Client: The target is a DUF4649 domain-containing protein from Enterococcus, possibly just one domain of it.

Target: MLEIHYLKNGSKEIATVESPERFLASQYLEVPPFEDHYPVEEVFLDGKRITLRDRTISGLFNYLNTK

Starting nanobody: QVQLVESGGGLVQAGGSLRLSCAASGNISNTISMGWYRQTPGSQRELVATIENAFSGSAGNTNYVDSVKGRFTISGDNAKNTVYLQMSSLKPEDTAVYYCNLERYLSGYGISIMYWGQGTQVTVSS

In silico complex, binder last:
Amino acid sequence: MLEIHYLKNGSKEIATVESPERFLASQYLEVPPFEDHYPVEEVFLDGKRITLRDRTISGLFNYLNTK
Amino acid sequence: QVQLVESGGGLVQAGGSLRLSCAASGNISNTISMGWYRQTPGSQRELVATIENAFSGSAGNTNYVDSVKGRFTISGDNAKNTVYLQMSSLKPEDTAVYYCNLERYLSGYGISIMYWGQGTQVTVSS
């Protein structure tokens, strides 16, 4: 269970995604649910905090895509 | 777009009552739950109460943090897309900014998103 705390136009939203694979797949859609530039405040994978070097949706994508 | 507008906060003496309202508008299809959280400076937001299927035709399950059980009641009004928090027997430790939230399922993506209101201040004086 992936939990993503991000900002959309300055407003905080929290997305819950079933898995990292589901998140990666969603970003390949013609209209992804998240824009690459959205700032990411926190991410948890199965309750464990992930530290991102690049705190954006694209930074999260790259982090998960290299595992 | 989901918009949440809270109202009903204010200053009240200990032992008093307040009713908070949260009106939801925009695309609220597939709403899983609505709820109330509260936050004091320097702390994380704390769950206060939730109501599942807030806008469905059937009564949804409610959940409360232990510290407010028996004092606070969450309820929904389907016709107005509004959720209420009735607060009674208020204590100084209930002082916080109260935020409404709404969780909705985005079926096309298979994800859920929580949206937040701007918050309403509740201050309970001794």

Where is the site?

Consultant: It spans the target's strand from Lys12 to Val17, a helix bearing Arg22, and a largely hydrophobic loop from Leu29 to Phe34. The binder's CDR3 loop runs along that strand. Numbering is sequential along each chain, rather than by an antibody scheme. All structures and binding effects here are computed, not measured, and may be mistaken.

Client: What's the verdict on the binder mutant Tyr109→Phe/Ser112→Asn?

Consultant: Unfavorable: weaker predicted binding. Tyr109 packs against the target's Leu29, Pro32 and Pro33 and hydrogen-bonds to Val31's backbone. Phe, lacking the hydroxyl, keeps Leu29 and gains a backbone bond to Arg22, but loses the rest. Asn112 retains serine's backbone bond with the target's Thr16. Neither swap is isolated.

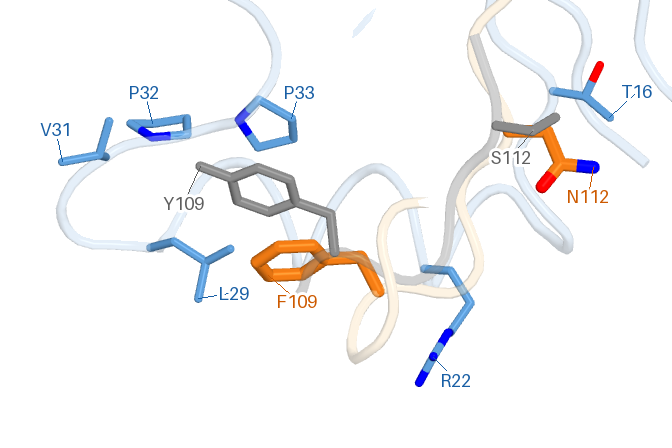
Tyr109→Phe/Ser112→Asn near target Thr16, Arg22, Leu29 and Val31, with old side chains gray, new ones orange and target residues blue. In every panel, a dashed line is a polar contact in that particular model; the discussion ignores those that don't recur across predictions.

Client: Could Tyr109→Ala/Ser112→Phe weaken the interaction?

Consultant: Yes, it likely does, and no reliable pose emerges. Alanine is probably too short to reach the target's loop as tyrosine does, though Phe112 may also contribute.

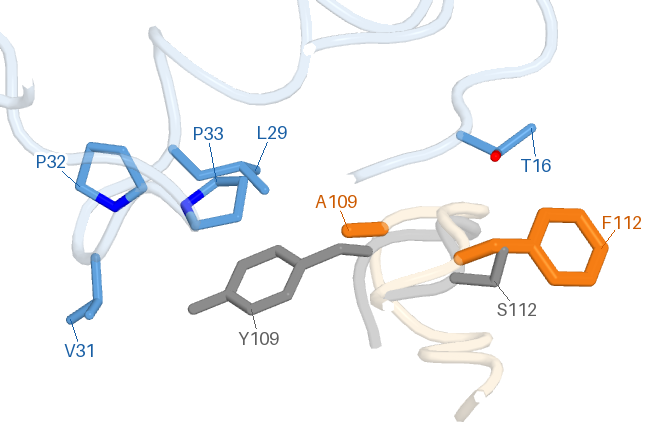
Tyr109→Ala/Ser112→Phe overlaid on the earlier pose, near target Thr16, Leu29 and Pro33.

Client: With Ser112→Gly alone, does the binder hold on differently?

Consultant: Yes, it is predicted to lose much of its hold, leaving its placement uncertain. Glycine could still bond to Thr16 through its backbone, but its flexibility may loosen the strand pairing.

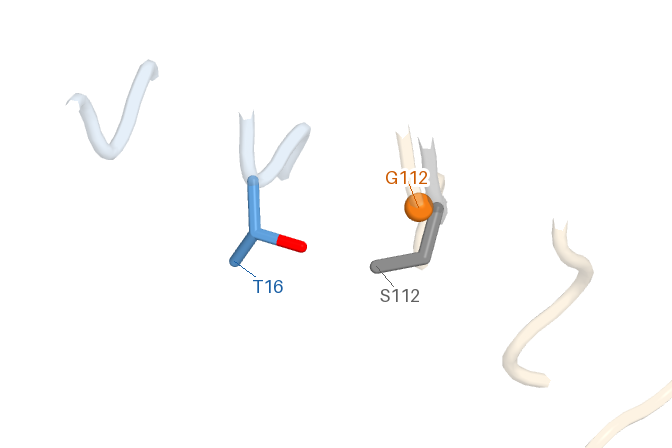
Ser112→Gly beside target Thr16.

Client: How does Ile113→Lys/Met114→Arg fare?

Consultant: Very unfavorably: much weaker predicted binding, with no dependable pose. Ile113 rests against the target's Glu13, and Met114 pairs backbones with its Ile14. Two long, positive side chains may disturb that arrangement, despite the nearby glutamate.

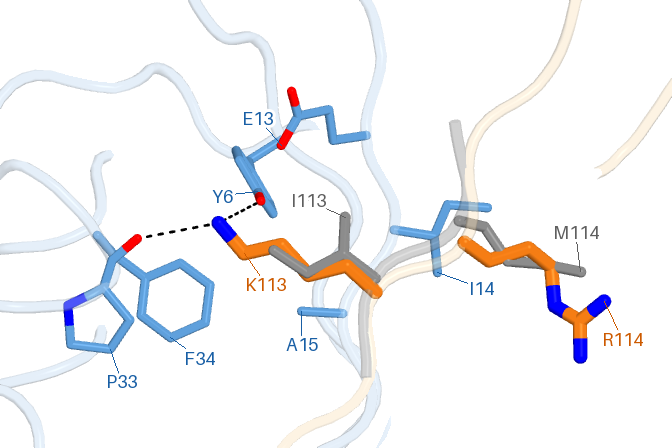
Ile113→Lys/Met114→Arg near target Glu13, Ile14 and Phe34.

Client: Might Ser112→Arg weaken binding?

Consultant: Unlikely; it should strengthen it. Arginine keeps the backbone bond and also lies against Thr16, plausibly covering surface that serine cannot reach. This becomes the working design.

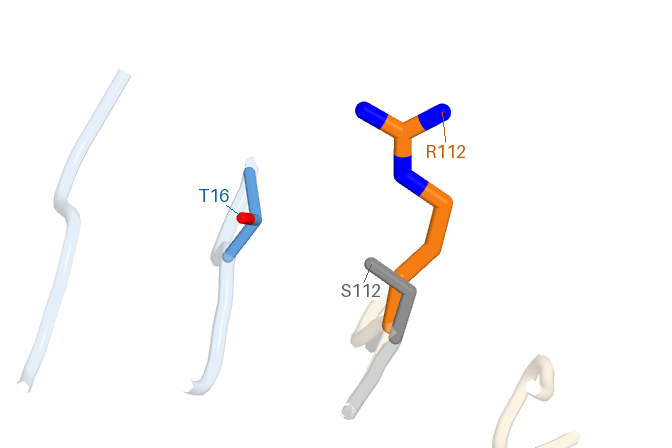
Ser112→Arg beside target Thr16.

Client: Does Ile113→Trp change the hold?

Consultant: Yes, the modelled hold weakens. Tryptophan trades Glu13 for a hydrogen bond to the target's Tyr6 and packing with Ala15, Pro33 and Phe34. However, the Met114 backbone bond to Ile14 disappears, suggesting that the bulky ring pries the strands apart.

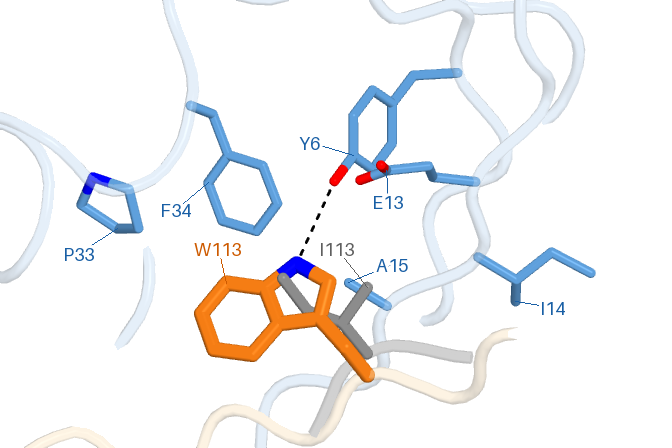
Ile113→Trp among target Tyr6, Ala15, Pro33 and Phe34.

Client: What's the verdict on Ile113→Thr?

Consultant: Strongly unfavorable: predicted binding drops sharply, and the pose is unresolved. Threonine branches like isoleucine but is smaller and polar, so both size and hydrophobicity may matter here.

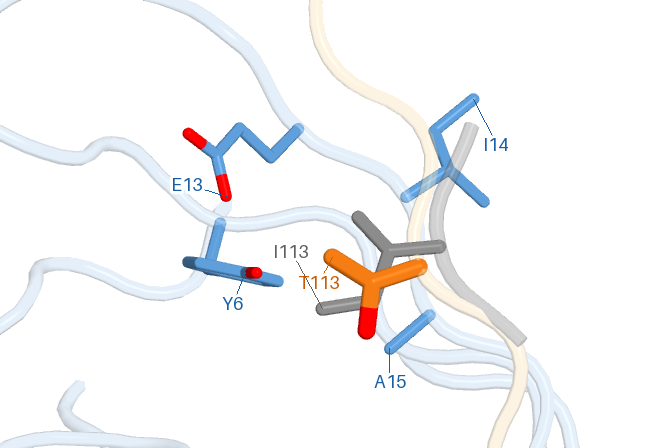
Ile113→Thr near target Tyr6, Glu13 and Ala15.

Client: Could Arg112→Asn weaken the interaction?

Consultant: Yes, it likely does. The backbone bond survives, but the shorter side chain no longer rests on Thr16, which may explain the decline.

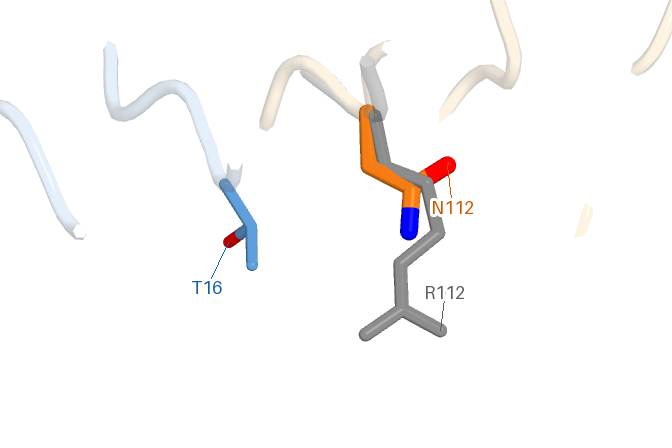
Arg112→Asn beside target Thr16.

Client: If we swap in Tyr115→Phe, is the hold different?

Consultant: Yes, it is expected to loosen. Both rings lie against the target's Glu13, and the binder's Gln1 even gains contact with the target's Lys8. The hydroxyl seems useful, but the contacts don't show why.

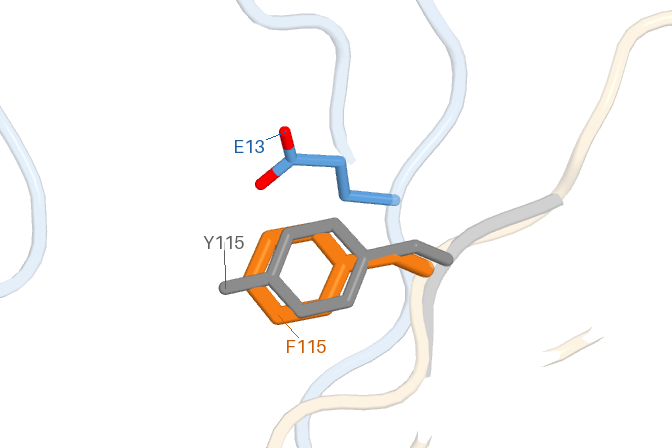
Tyr115→Phe beside target Glu13.

Client: What's the call on Arg112→Phe?

Consultant: Indifferent: no real predicted change. Phenylalanine keeps the backbone bond without arginine's packing on Thr16, so neither that packing nor a positive charge appears essential. Arg112 stays.

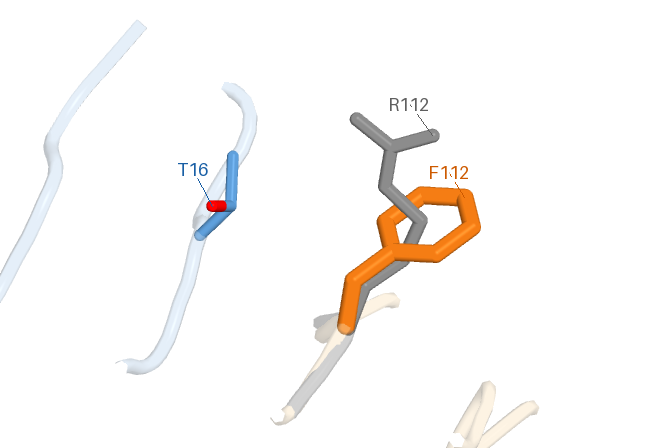
Arg112→Phe beside target Thr16.

Client: Might Ile111→Tyr/Arg112→Ser weaken binding?

Consultant: Yes, probably severely, and no convincing pose remains. Ile111 nestles among the target's Val17, Pro33 and Phe34, where tyrosine may be too large. Returning to Ser112 also undoes an earlier gain.

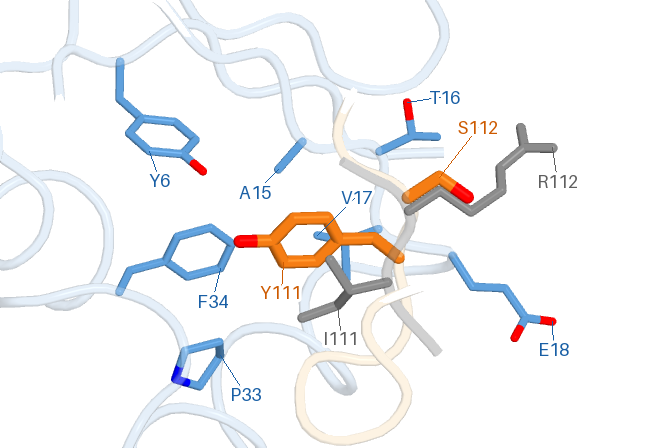
Ile111→Tyr/Arg112→Ser overlaid on the earlier pose, near target Thr16, Val17, Pro33 and Phe34.

Client: Does Leu106→Gln/Ile113→Val alter the hold?

Consultant: Yes, the computed hold is far weaker, with no settled placement. Leu106 only grazes the target's Pro33 but might support CDR3's shape, while valine shortens the side chain against Glu13. Either swap could be responsible.

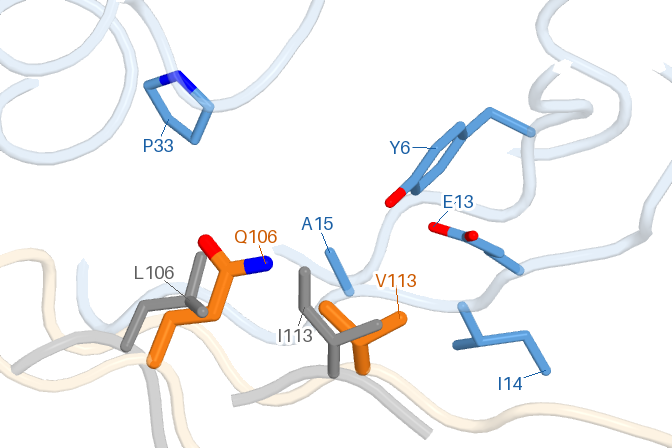
Leu106→Gln/Ile113→Val near target Glu13, Ala15 and Pro33.

Client: What's the verdict on Gly110→Phe/Met114→Asp?

Consultant: Favorable: stronger predicted binding. Gly110 merely brushes the target, whereas phenylalanine packs against its Arg22, and aromatic rings often suit arginine's flat, charged end. Asp114 preserves the backbone bond with Ile14. The credit can't be divided, and both swaps join the working design.

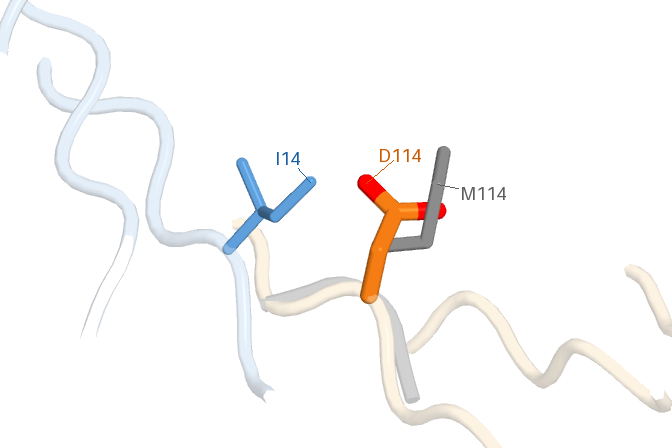
The Met114→Asp swap beside target Ile14.

Client: Could Arg112→Pro/Asp114→Glu weaken the interaction?

Consultant: Yes, it likely weakens it greatly, and the pose becomes unreliable. Both positions pair with the target's backbone. Proline lacks the amide hydrogen used in such pairing, making it the likelier cause, though Glu114 isn't tested separately.

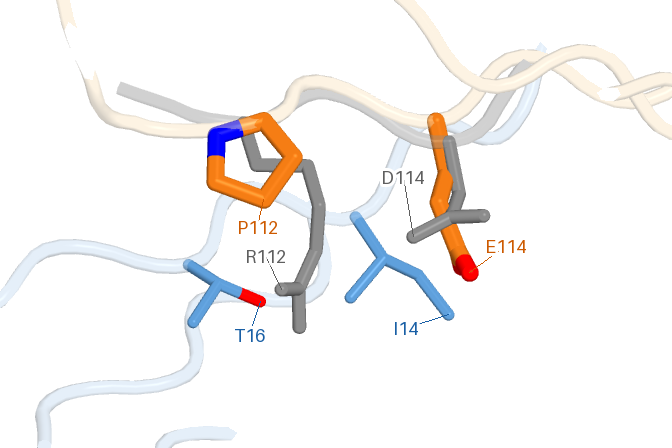
Arg112→Pro/Asp114→Glu overlaid on the earlier pose, beside target Ile14 and Thr16.

Client: With Tyr109→Lys/Ile111→Val, does the binder hold differently?

Consultant: Yes, the predicted loss is large, with no trustworthy pose. Lysine brings charge toward the target's hydrophobic loop, and valine may underfill the space by Val17 and Phe34.

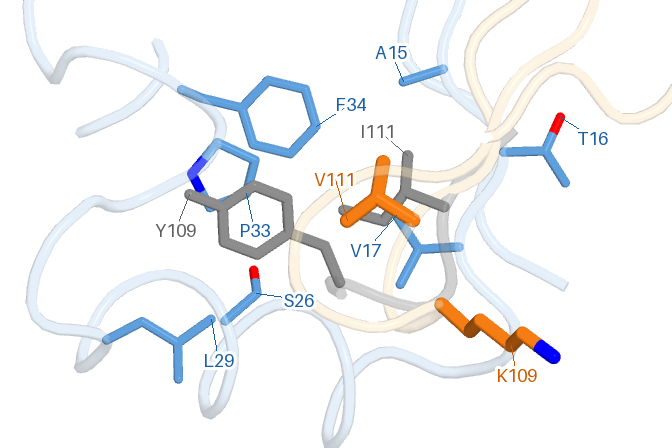
Tyr109→Lys/Ile111→Val near target Val17, Leu29, Pro33 and Phe34.

Client: How does Tyr109→Ser/Arg112→Lys come out?

Consultant: Indifferent: about the same predicted binding. Ser109 makes no lasting contact, while Lys112 keeps the backbone bond and packs against Thr16. Elsewhere, the binder's Phe110 pairs backbones with the target's Glu18, Ile113 reaches Phe34, and Gln1 hydrogen-bonds to Lys8. These gains may offset the lost tyrosine. The working design stays unchanged.

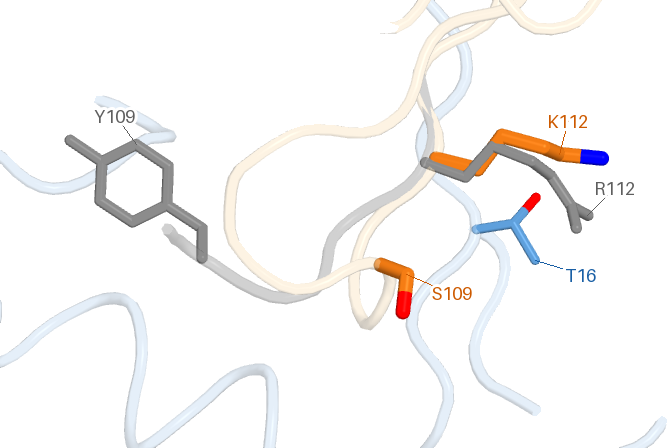
Tyr109→Ser/Arg112→Lys near target Thr16, with the old binder overlaid on the new pose.

Client: Might Arg112→Tyr weaken binding?

Consultant: Unlikely; it should strengthen it, and the swap is kept. Both residues make the same backbone bond with Thr16, so the contacts don't explain the gain. Tyrosine's liking for strand conformations might help, although phenylalanine shares that trait and only matches arginine in the earlier background.

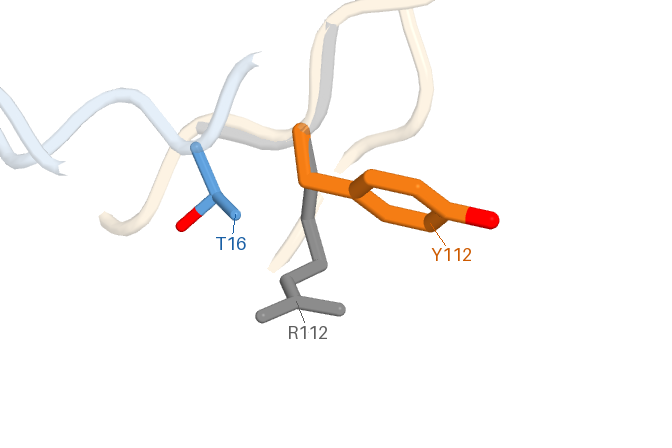
Arg112→Tyr beside target Thr16.

Client: Which design is best overall?

Consultant: That last mutant, which carries Gly110→Phe/Ser112→Tyr/Met114→Asp. It is predicted to bind far better than the start, with moderate confidence in its interface.

Final design: QVQLVESGGGLVQAGGSLRLSCAASGNISNTISMGWYRQTPGSQRELVATIENAFSGSAGNTNYVDSVKGRFTISGDNAKNTVYLQMSSLKPEDTAVYYCNLERYLSGYFIYIDYWGQGTQVTVSS

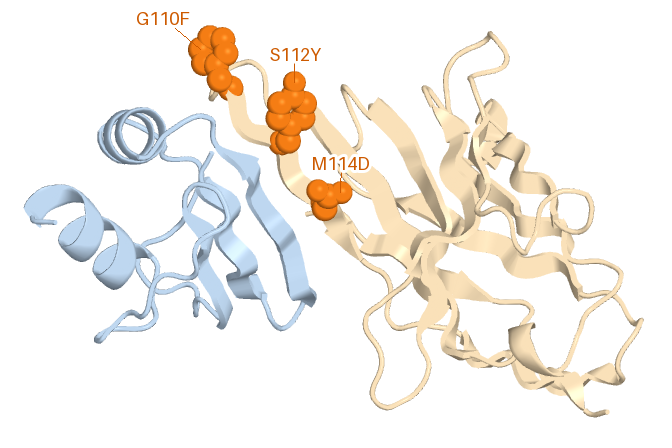
The final complex, with the target pale blue, the binder pale orange and side chains that differ from the start as orange spheres.

Client: So what does this target want from a binder?

Consultant: The predictions favor a CDR3 that pairs with the target's strand, through backbone bonds from binder position 112 to Thr16 and from 114 to Ile14. A large side chain suits 112, with tyrosine preferred. Isoleucine is favored at 111, against Val17, Pro33 and Phe34, and at 113, against Glu13 and Ala15, though 111 is only varied in double mutants.

Phe110, against the target's Arg22, and Asp114 are favored as a pair. Tyrosine suits 115, beside Glu13, and 109, on the hydrophobic loop, although other contacts can apparently replace the latter.

The predictions argue against glycine and probably proline at 112, bulky or small polar residues at 113, and positive charges at 113 and 114 together. Extra side-chain contacts seem a poor trade when they cost the backbone pairing.